# An antibody Fv against an HU family DNA-binding protein

The binder covered a largely β-stranded surface of an HU family DNA-binding protein from Bacillaceae, along with adjoining loops and helices. This surface was rich in arginine and lysine, interspersed with acidic and nonpolar side chains.

Target: MKKAEFIKFAAERLETTGKEATETLDKVFSIVEEALVEFGEVPLGDMGKLTVADRAARKGINPKLLKELKEQGVSDEDAKRQAEVDIQASRAPKFKPSKAIKTKLNNK

Starting Fv: VH: QVQLQQWGAGLLKPSETLSLTCAVYGGSLSGYILSWIRQPPGKGLEWIGEIDNNRRINYNPSLKSRVTISVDTSKNQFSLKLSSVTAADTAVYYCARFSLKISDPDLGNWGQGTLVTVSS VL: DVVMTQSPLSLPVTPGEPASISCRSSQSLLDEYGNNRLDWYLQKPGQSPQLLIYLALFRASGVPDRFSGSGSGTDFTLKISRVEAEDVGVYYCMQTYEVPFTFGQGTKVEIK

Structure prediction before any mutation:
Amino acid sequence: MKKAEFIKFAAERLETTGKEATETLDKVFSIVEEALVEFGEVPLGDMGKLTVADRAARKGINPKLLKELKEQGVSDEDAKRQAEVDIQASRAPKFKPSKAIKTKLNNK
Amino acid sequence: QVQLQQWGAGLLKPSETLSLTCAVYGGSLSGYILSWIRQPPGKGLEWIGEIDNNRRINYNPSLKSRVTISVDTSKNQFSLKLSSVTAADTAVYYCARFSLKISDPDLGNWGQGTLVTVSS
Amino acid sequence: DVVMTQSPLSLPVTPGEPASISCRSSQSLLDEYGNNRLDWYLQKPGQSPQLLIYLALFRASGVPDRFSGSGSGTDFTLKISRVEAEDVGVYYCMQTYEVPFTFGQGTKVEIK
């Protein structure tokens, strides 16, 4: 579904113009974004909620480089040392669906 | 050989603050992840939190309001405090040091564990 | 929280025979670097946990080659090709993909 198709669907359900539907949706999504950034979670009604997932720094390996080094005859130990990477800490949004929306999607 | 030794009070009353210290021998704190993990008697492991190599702290959200992890670089030690303890906090507490480099022969070292019992 | 589910929870074994332990996560542990952020630990009786396998696949230093890890995404397996008496204890999988880090319930391996 393209954005324009969604706006048209929303305008029909809101009984308003496409322009007014766009303005309303932009305001709603902006509020959701602000709340997620400030509070780390936002309810999305009966669908579930948005949250923030934290990912810590950890050891990692570049699997492509590891494979290339082993094909070149580099020892397993040396290949791991050369292919190691530092995985940085990061944060990402995450959707947690409700039981209700899962039921609706599977019982259509 | 890297070794972690831990100590602290093993018997607490409800509402007291749990305080444990972990010293690292034969290795550094700098550049490593410093973690606390606990294990209630007869049960599985629970991650409490950690300080990473850039001093960023992550706590288990279930404990976040009560837990503090800190580092004393001058003594090569790091510490755990858990305030307002209850019987549910009775567990063996482990400190651990994890490497960020897979080439490090000491990828993860754990302390000996400290049983902390919270009385009724 | 990422839920880690191990099976079986109890695994009686005969020395010399193979053993297999399954670990399943409630979401994919495969990161954008291509690593599965899953570690395996052994806690021998009366001891602290010790690392066996990191990033699902790699043996830690000093771990015998009878231990191997496999799997990707949500399904992981630890195999012991020939169980020895010293392999008894509780095996845990642990995810390090998303805070809070979580462990499976443990699999108790014992000689029958």

All structures were modelled, and each swap's effect on binding was computed rather than measured. Numbering runs sequentially along each chain, following no antibody scheme. Binder residues are labelled heavy or light; unlabelled residues belong to the target. Each mutant was built on and compared with the baseline, the best design so far.

## CDR-H3 and CDR-L3

The first mutant combined heavy Asn58→Ser + heavy Ser99→Asn + heavy Ile102→Val + light Tyr97→Leu. The first two positions only grazed the target. Heavy Ile102 lay against Lys59, Ile61, Lys80 and Glu84, and light Tyr97 hydrogen-bonded to Arg55. The predicted consequence was roughly preserved binding, and the baseline stood. The valine kept a backbone hydrogen bond to Glu84 but lost Ile61 and Lys80, while the leucine still touched Arg55. These trimmed contacts appeared tolerable in combination.

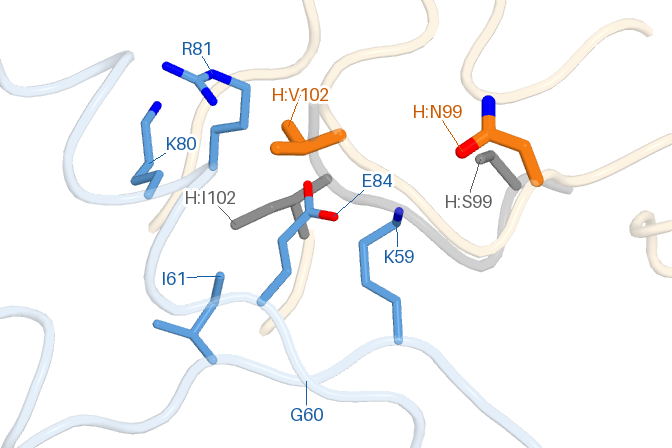
Heavy Ile102→Val and heavy Ser99→Asn near target Lys59, Ile61 and Glu84, with old side chains gray, new ones orange and target residues blue. These views use one predicted model apiece and draw its polar contacts as dashes; the discussion ignores those that don't recur across predictions.

Heavy Ile33→Val + heavy Leu100→Phe + light Asp39→Glu + light Tyr97→Asp altered two residues resting on Arg58, one skimming Lys59 and one bonded to Arg55. Owing to these swaps, the modelled complex weakened. The new glutamate paired with Arg58, the aspartate paired with Arg55 and Lys94, and the phenylalanine reached Asp86. However, heavy Val33 lost Arg58, and heavy Ile102 left Ile61 and Lys80. The added salt bridges may not have repaid the lost packing.

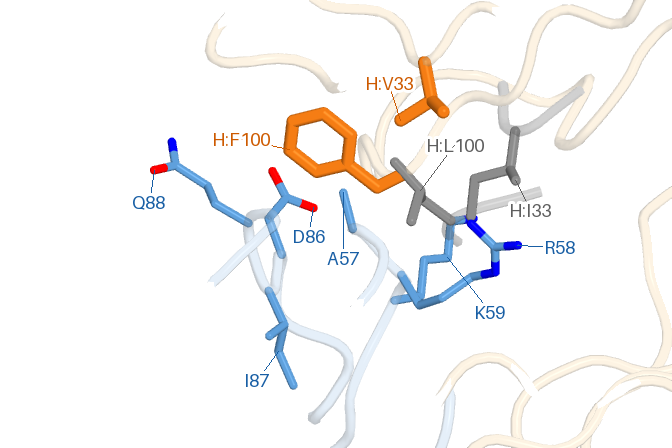
Heavy Leu100→Phe and heavy Ile33→Val near target Ala57, Arg58 and Asp86.

## CDR-L1 and the Gly60–Ile61 segment

Light Asn35→Tyr replaced an amide that sat against Gly60 and Ile61 and hydrogen-bonded to the Ile61 backbone. Relative to the baseline, predicted binding deteriorated sharply. The complex could not be modelled reliably, leaving the new contacts unknown. A bulky ring probably could not reproduce the short amide's approach to the backbone.

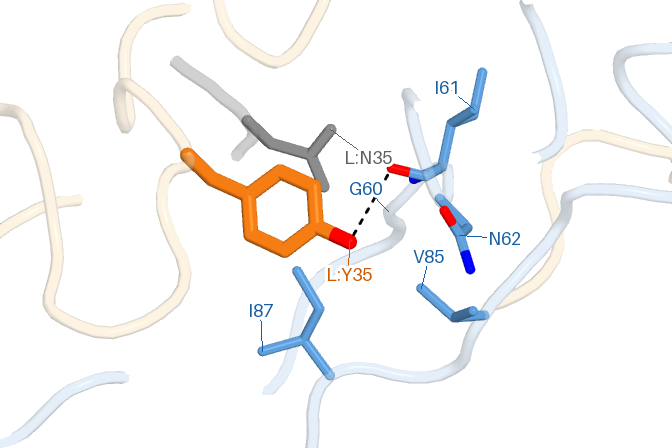
Light Asn35→Tyr near target Gly60, Ile61 and Asn62.

Heavy Ile102→Leu + light Tyr33→Asp + light Asn35→Thr + light Val99→Gln changed residues whose partners included Glu84, Ile87, Ile61 and Asp54, respectively. The computed effect on binding was strongly unfavorable. No dependable binding geometry emerged. Losing light Asn35 was a plausible contributor, although no swap was isolated.

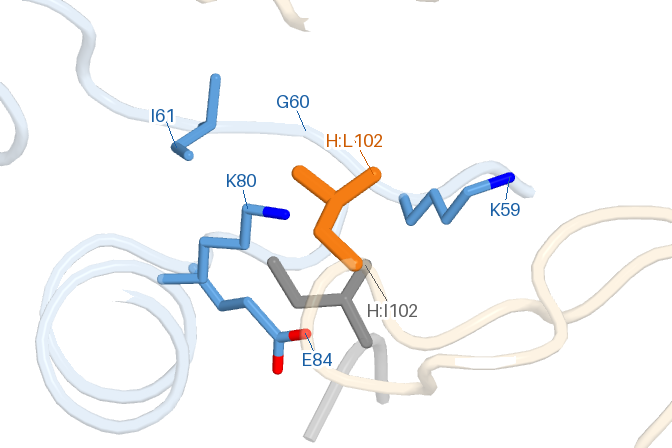
Heavy Ile102→Leu near target Lys59, Ile61, Lys80 and Glu84.

## Around Arg58 and Arg55

Heavy Glu50→Gln neutralized a CDR-H2 residue that formed a salt bridge with Arg58. The consequence was weaker predicted binding. The glutamine only brushed Ala56, heavy Ile33 lost Arg58, and that arginine paired with light Asp39 instead. Because glutamine nearly matches glutamate in size, the missing charge was the likely cause.

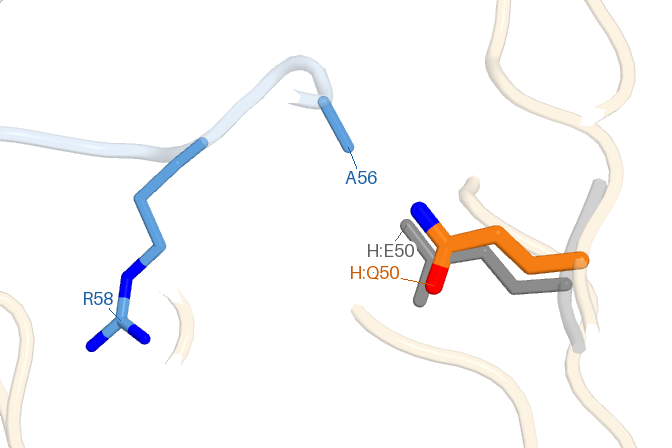
Heavy Glu50→Gln near target Ala56 and Arg58.

Light Tyr97→Phe removed the hydroxyl from a CDR-L3 residue that both leaned on Arg55 and hydrogen-bonded to it. With this swap, the modelled complex stayed about as stable, and the baseline was retained. The ring still met Arg55 without the hydrogen bond, suggesting that the bond contributed little.

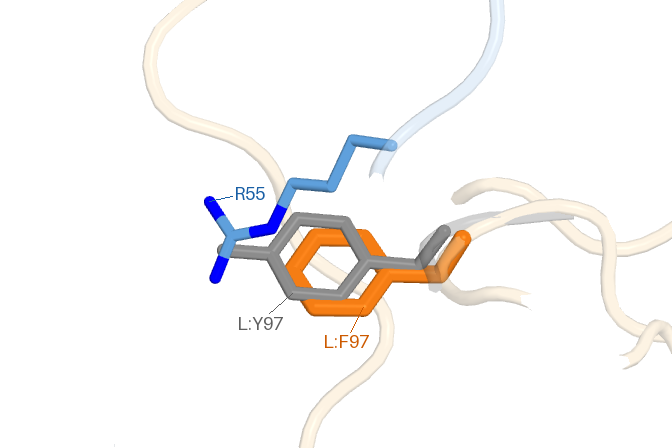
Light Tyr97→Phe beside target Arg55.

Light Thr96→Leu enlarged a neighboring residue in contact with Arg58. Predicted binding persisted essentially unchanged, and the swap was not adopted. Leucine also touched Arg58, while light Glu32 gained a salt bridge to Arg55 and light Asn35 lost Gly60. The site apparently accepted either a small polar or a larger nonpolar side chain.

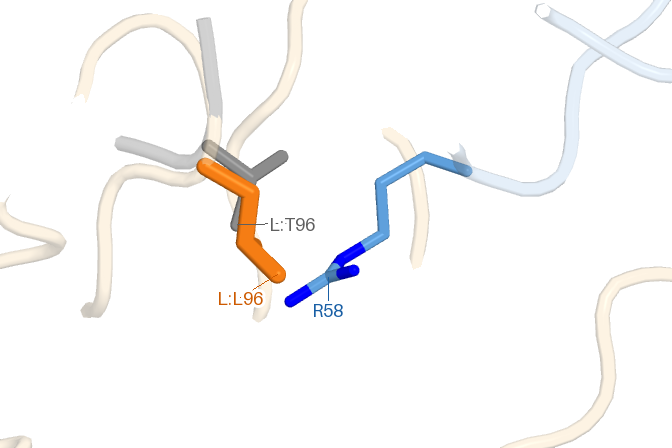
Light Thr96→Leu beside target Arg58.

## Ile87, Ile61 and the adjoining helices

The next mutant carried light Asp31→Ile + light Tyr33→Lys + light Arg37→Phe + light Leu55→Asn. The first three residues met Ile87, the aspartate only faintly. Light Arg37 also contacted Arg58 and bonded to the Ala56 backbone, and light Leu55 covered Gly60. The predicted effect on binding was unfavorable. The isoleucine and phenylalanine lay against Ile87, and the asparagine bonded to the Lys59 backbone, but the lysine merely grazed Pro63. Losing the tyrosine's packing and the Ala56 bond may have outweighed the gains.

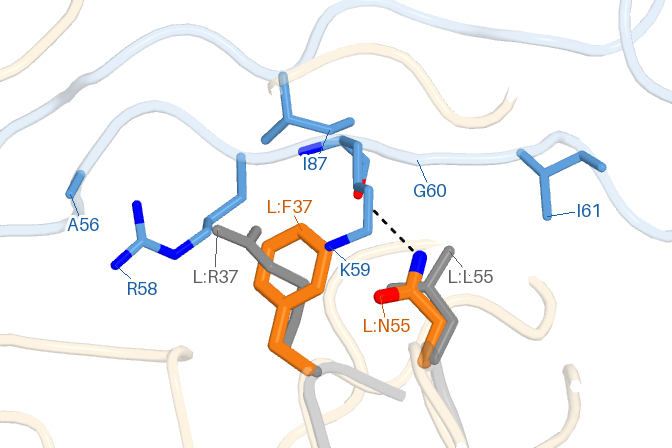
Light Arg37→Phe and light Leu55→Asn near target Ala56, Arg58, Lys59 and Ile87.

Light Phe58→Leu shrank a CDR-L2 residue nestled against Ile61 and the helical residues Leu66 and Lys80. The consequence was stronger predicted binding, and this mutant became the baseline. The leucine scarcely reached Ile61 and Leu66, while light Leu55 gained contact with Ile61. The loop may have settled differently, but the contacts did not clearly explain the gain.

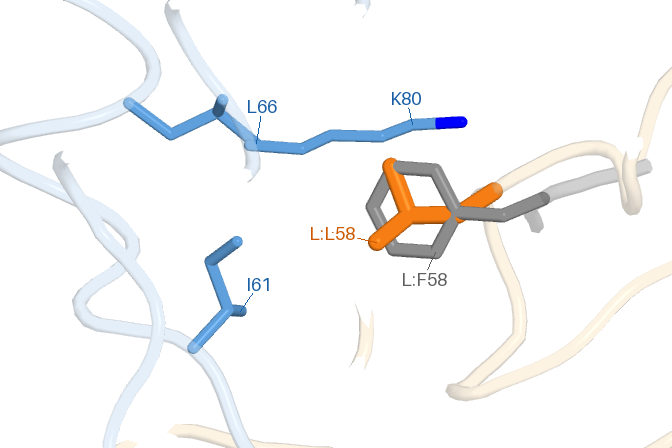
Light Phe58→Leu near target Ile61, Leu66 and Lys80.

Heavy Ile102→Phe enlarged the CDR-H3 residue lodged among Lys59, Ile61, Lys80 and Glu84. Owing to this swap, the complex was predicted to weaken. The ring kept those partners and added Gly60. Yet heavy Leu100 lost Ala57, heavy Lys101 lost Glu84, and heavy Ser103 lost a hydrogen bond to Glu84. The extra bulk probably displaced its neighbors.

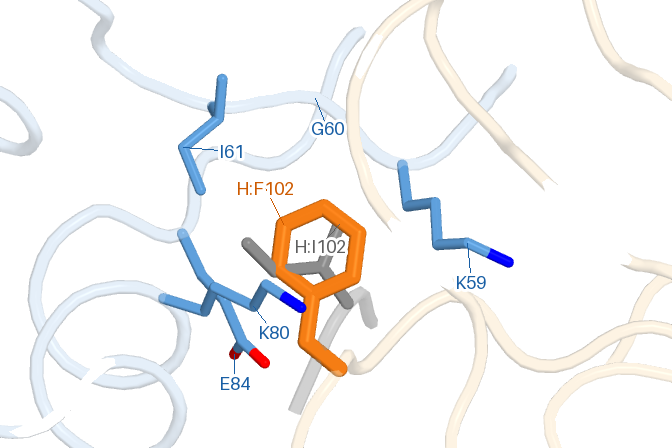
Heavy Ile102→Phe near target Gly60, Ile61, Lys80 and Glu84.

## The Asp54 and Glu84 strands

Heavy Arg56→Tyr + heavy Ser103→Glu + light Tyr33→Trp + light Val99→Lys followed. The arginine formed a salt bridge with Asp54, the serine hydrogen-bonded to Glu84, the tyrosine covered Ile87, and the valine paired with the Asp54 backbone. Against the baseline, computed binding deteriorated greatly. Both light swaps broadened their contacts, but heavy Tyr56 disengaged, heavy Glu103 made only marginal contact, and heavy Lys101 lost its salt bridge to Asp86. Lost polar contacts and repulsion from Glu84 were plausible causes.

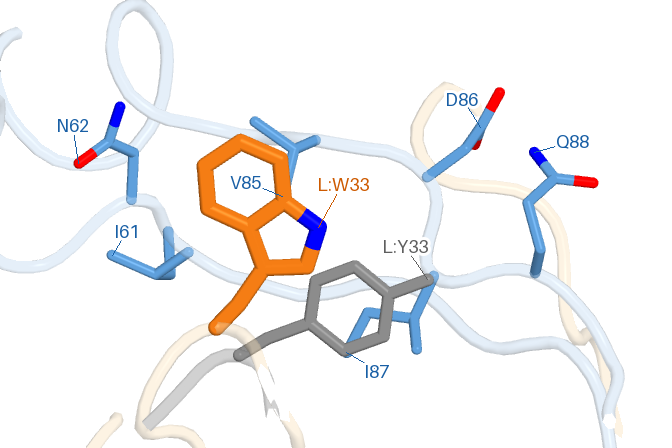
Light Tyr33→Trp near target Asn62, Val85 and Ile87.

Heavy Ile33→Pro + heavy Arg56→Tyr + light Arg37→Phe + light Leu55→Tyr replaced partners of Arg58, Asp54, Ile87 and Gly60–Ile61, respectively. The expected effect on binding was severely unfavorable. The Fv could not be placed with confidence. Proline may have distorted CDR-H1, or the added rings may have crowded the interface.

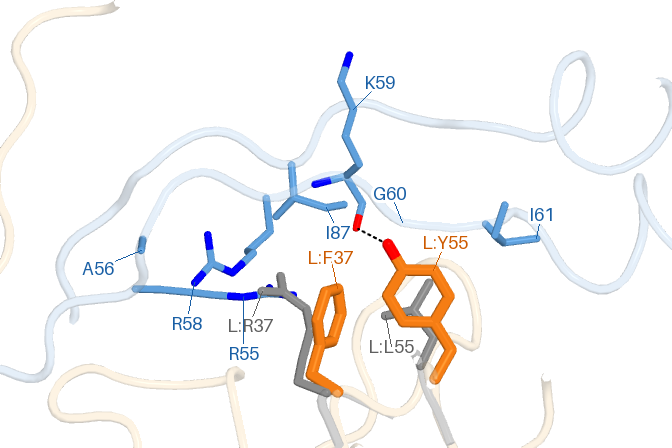
Light Arg37→Phe and light Leu55→Tyr near target Arg58, Gly60, Ile61 and Ile87.

Heavy Ser103→Asn + light Arg37→Tyr + light Leu58→Ile + light Val99→Ile changed, in order, residues that bonded to Glu84, touched Ile87, skimmed Ile61 and Leu66, and paired with Asp54. As a consequence, predicted binding weakened. The tyrosine met Arg58, light Ile58 reached Lys80 and Arg81, and light Ile99 added Ala56. However, the asparagine lacked the serine's bonds to Glu84, and heavy Lys101 again lost Asp86. Loosening CDR-H3 from these acidic residues possibly dominated.

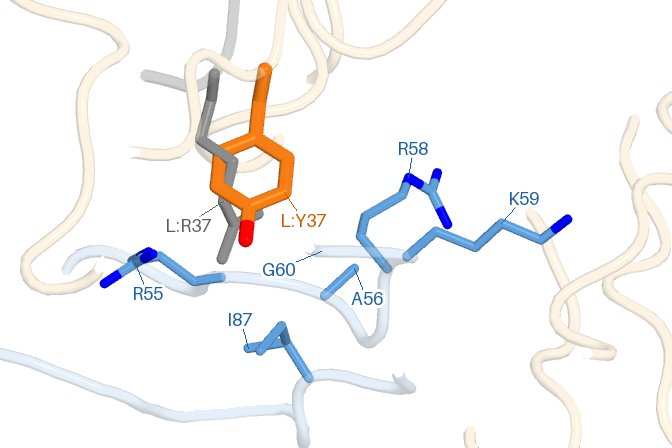
Light Arg37→Tyr near target Arg58 and Ile87.

## The light chain along Asp54–Ile61

Light Tyr97→Phe, now on the baseline carrying light Leu58, again altered the residue hydrogen-bonded to Arg55. The modelled complex held together much as before, and the swap was not carried forward. The ring stayed on Arg55, and light Arg37 regained Arg58. The hydroxyl thus seemed dispensable in both backgrounds.

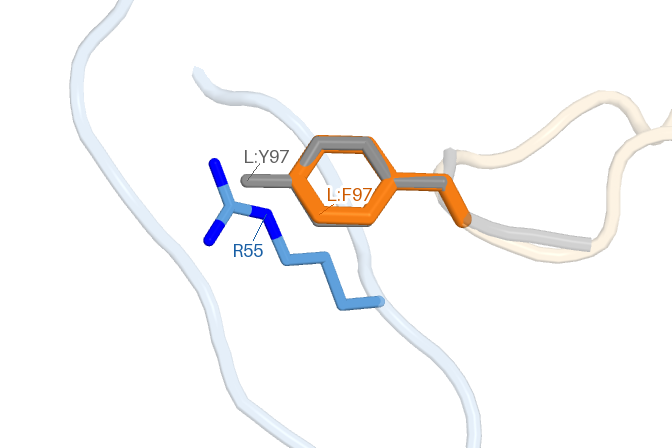
Light Tyr97→Phe next to target Arg55.

Light Val99→Ser replaced a residue that rested on Asp54 and shared a backbone hydrogen bond with it. Relative to the baseline, predicted binding deteriorated. Serine kept the bond but lost the packing, while heavy Arg56 left Ala89 and heavy Leu107 left Lys59. Side-chain bulk probably helped here, although lysine and isoleucine had kept this packing without rescuing their combinations.

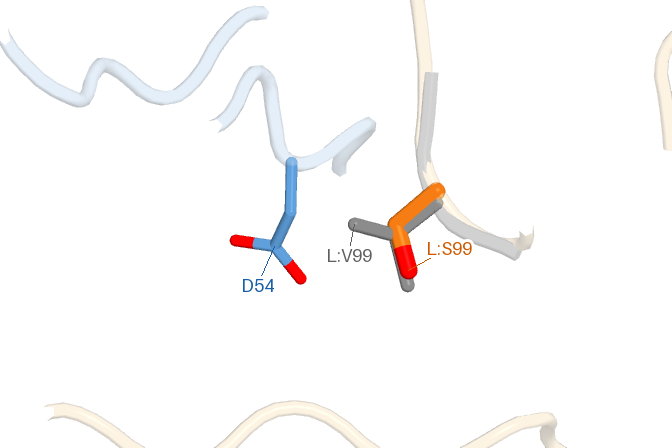
Light Val99→Ser beside target Asp54.

Light Arg37→Val + light Leu57→Ser + light Leu58→Phe + light Phe101→Leu spanned all three light loops. Light Arg37 touched Ile87, light Leu57 had no stable partner, light Leu58 skimmed Ile61 and Leu66, and light Phe101 lay against Ala56 and Arg58. The predicted effect on binding was favorable, and this mutant became the baseline. The valine met Arg58, and the restored phenylalanine regained Ile61, Leu66 and Lys80. The serine stayed unengaged, and light Leu101 only brushed Ala56. Arg58 left heavy Glu50 and was held by light Asp31 and light Glu32, while the heavy chain gained contacts with Ala57 and Gln88. Removing a nearby positive charge and some bulk may have let Arg58 settle into CDR-L1, but no single swap could be credited.

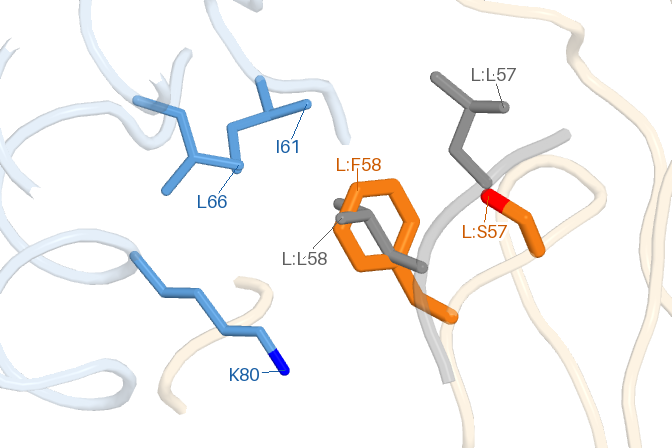
Light Leu58→Phe and light Leu57→Ser with target Ile61, Leu66 and Lys80.

## The whole interface

This last mutant was the best overall, with predicted binding far better than at the start and an interface modelled with moderate confidence. Because light Phe58 had been restored, its net changes were light Arg37→Val + light Leu57→Ser + light Phe101→Leu.

Final Fv: VH: QVQLQQWGAGLLKPSETLSLTCAVYGGSLSGYILSWIRQPPGKGLEWIGEIDNNRRINYNPSLKSRVTISVDTSKNQFSLKLSSVTAADTAVYYCARFSLKISDPDLGNWGQGTLVTVSS VL: DVVMTQSPLSLPVTPGEPASISCRSSQSLLDEYGNNVLDWYLQKPGQSPQLLIYLASFRASGVPDRFSGSGSGTDFTLKISRVEAEDVGVYYCMQTYEVPLTFGQGTKVEIK

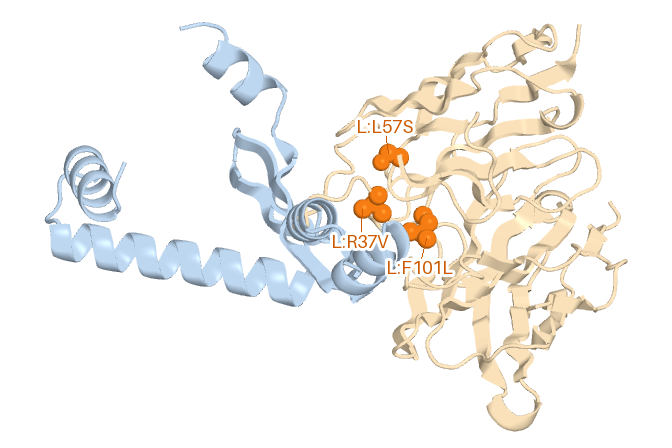
The final complex, with the target pale blue, the binder pale orange and side chains that differ from the start as orange spheres.

The predictions favored acidic partners for Arg58, supplied first by heavy Glu50 and finally by light Asp31 and light Glu32 beside a small nonpolar light Val37. They also favored a short amide at light 35 for the Ile61 backbone, an aliphatic residue at heavy 102, and valine at light 99 against Asp54. Heavy Ser103 and heavy Lys101 held Glu84 and Asp86, although neither was tested alone. Light 97 needed no hydroxyl to meet Arg55, and light 58 accepted leucine or phenylalanine depending on the background.

The predictions disfavored aromatic rings at light 35 and heavy 102, serine at light 99, and neutralizing heavy Glu50 while it held Arg58. Rings at light 37 and replacements of light Tyr33, heavy Arg56 or heavy Ser103 appeared only in losing combinations, so the case against them was less direct.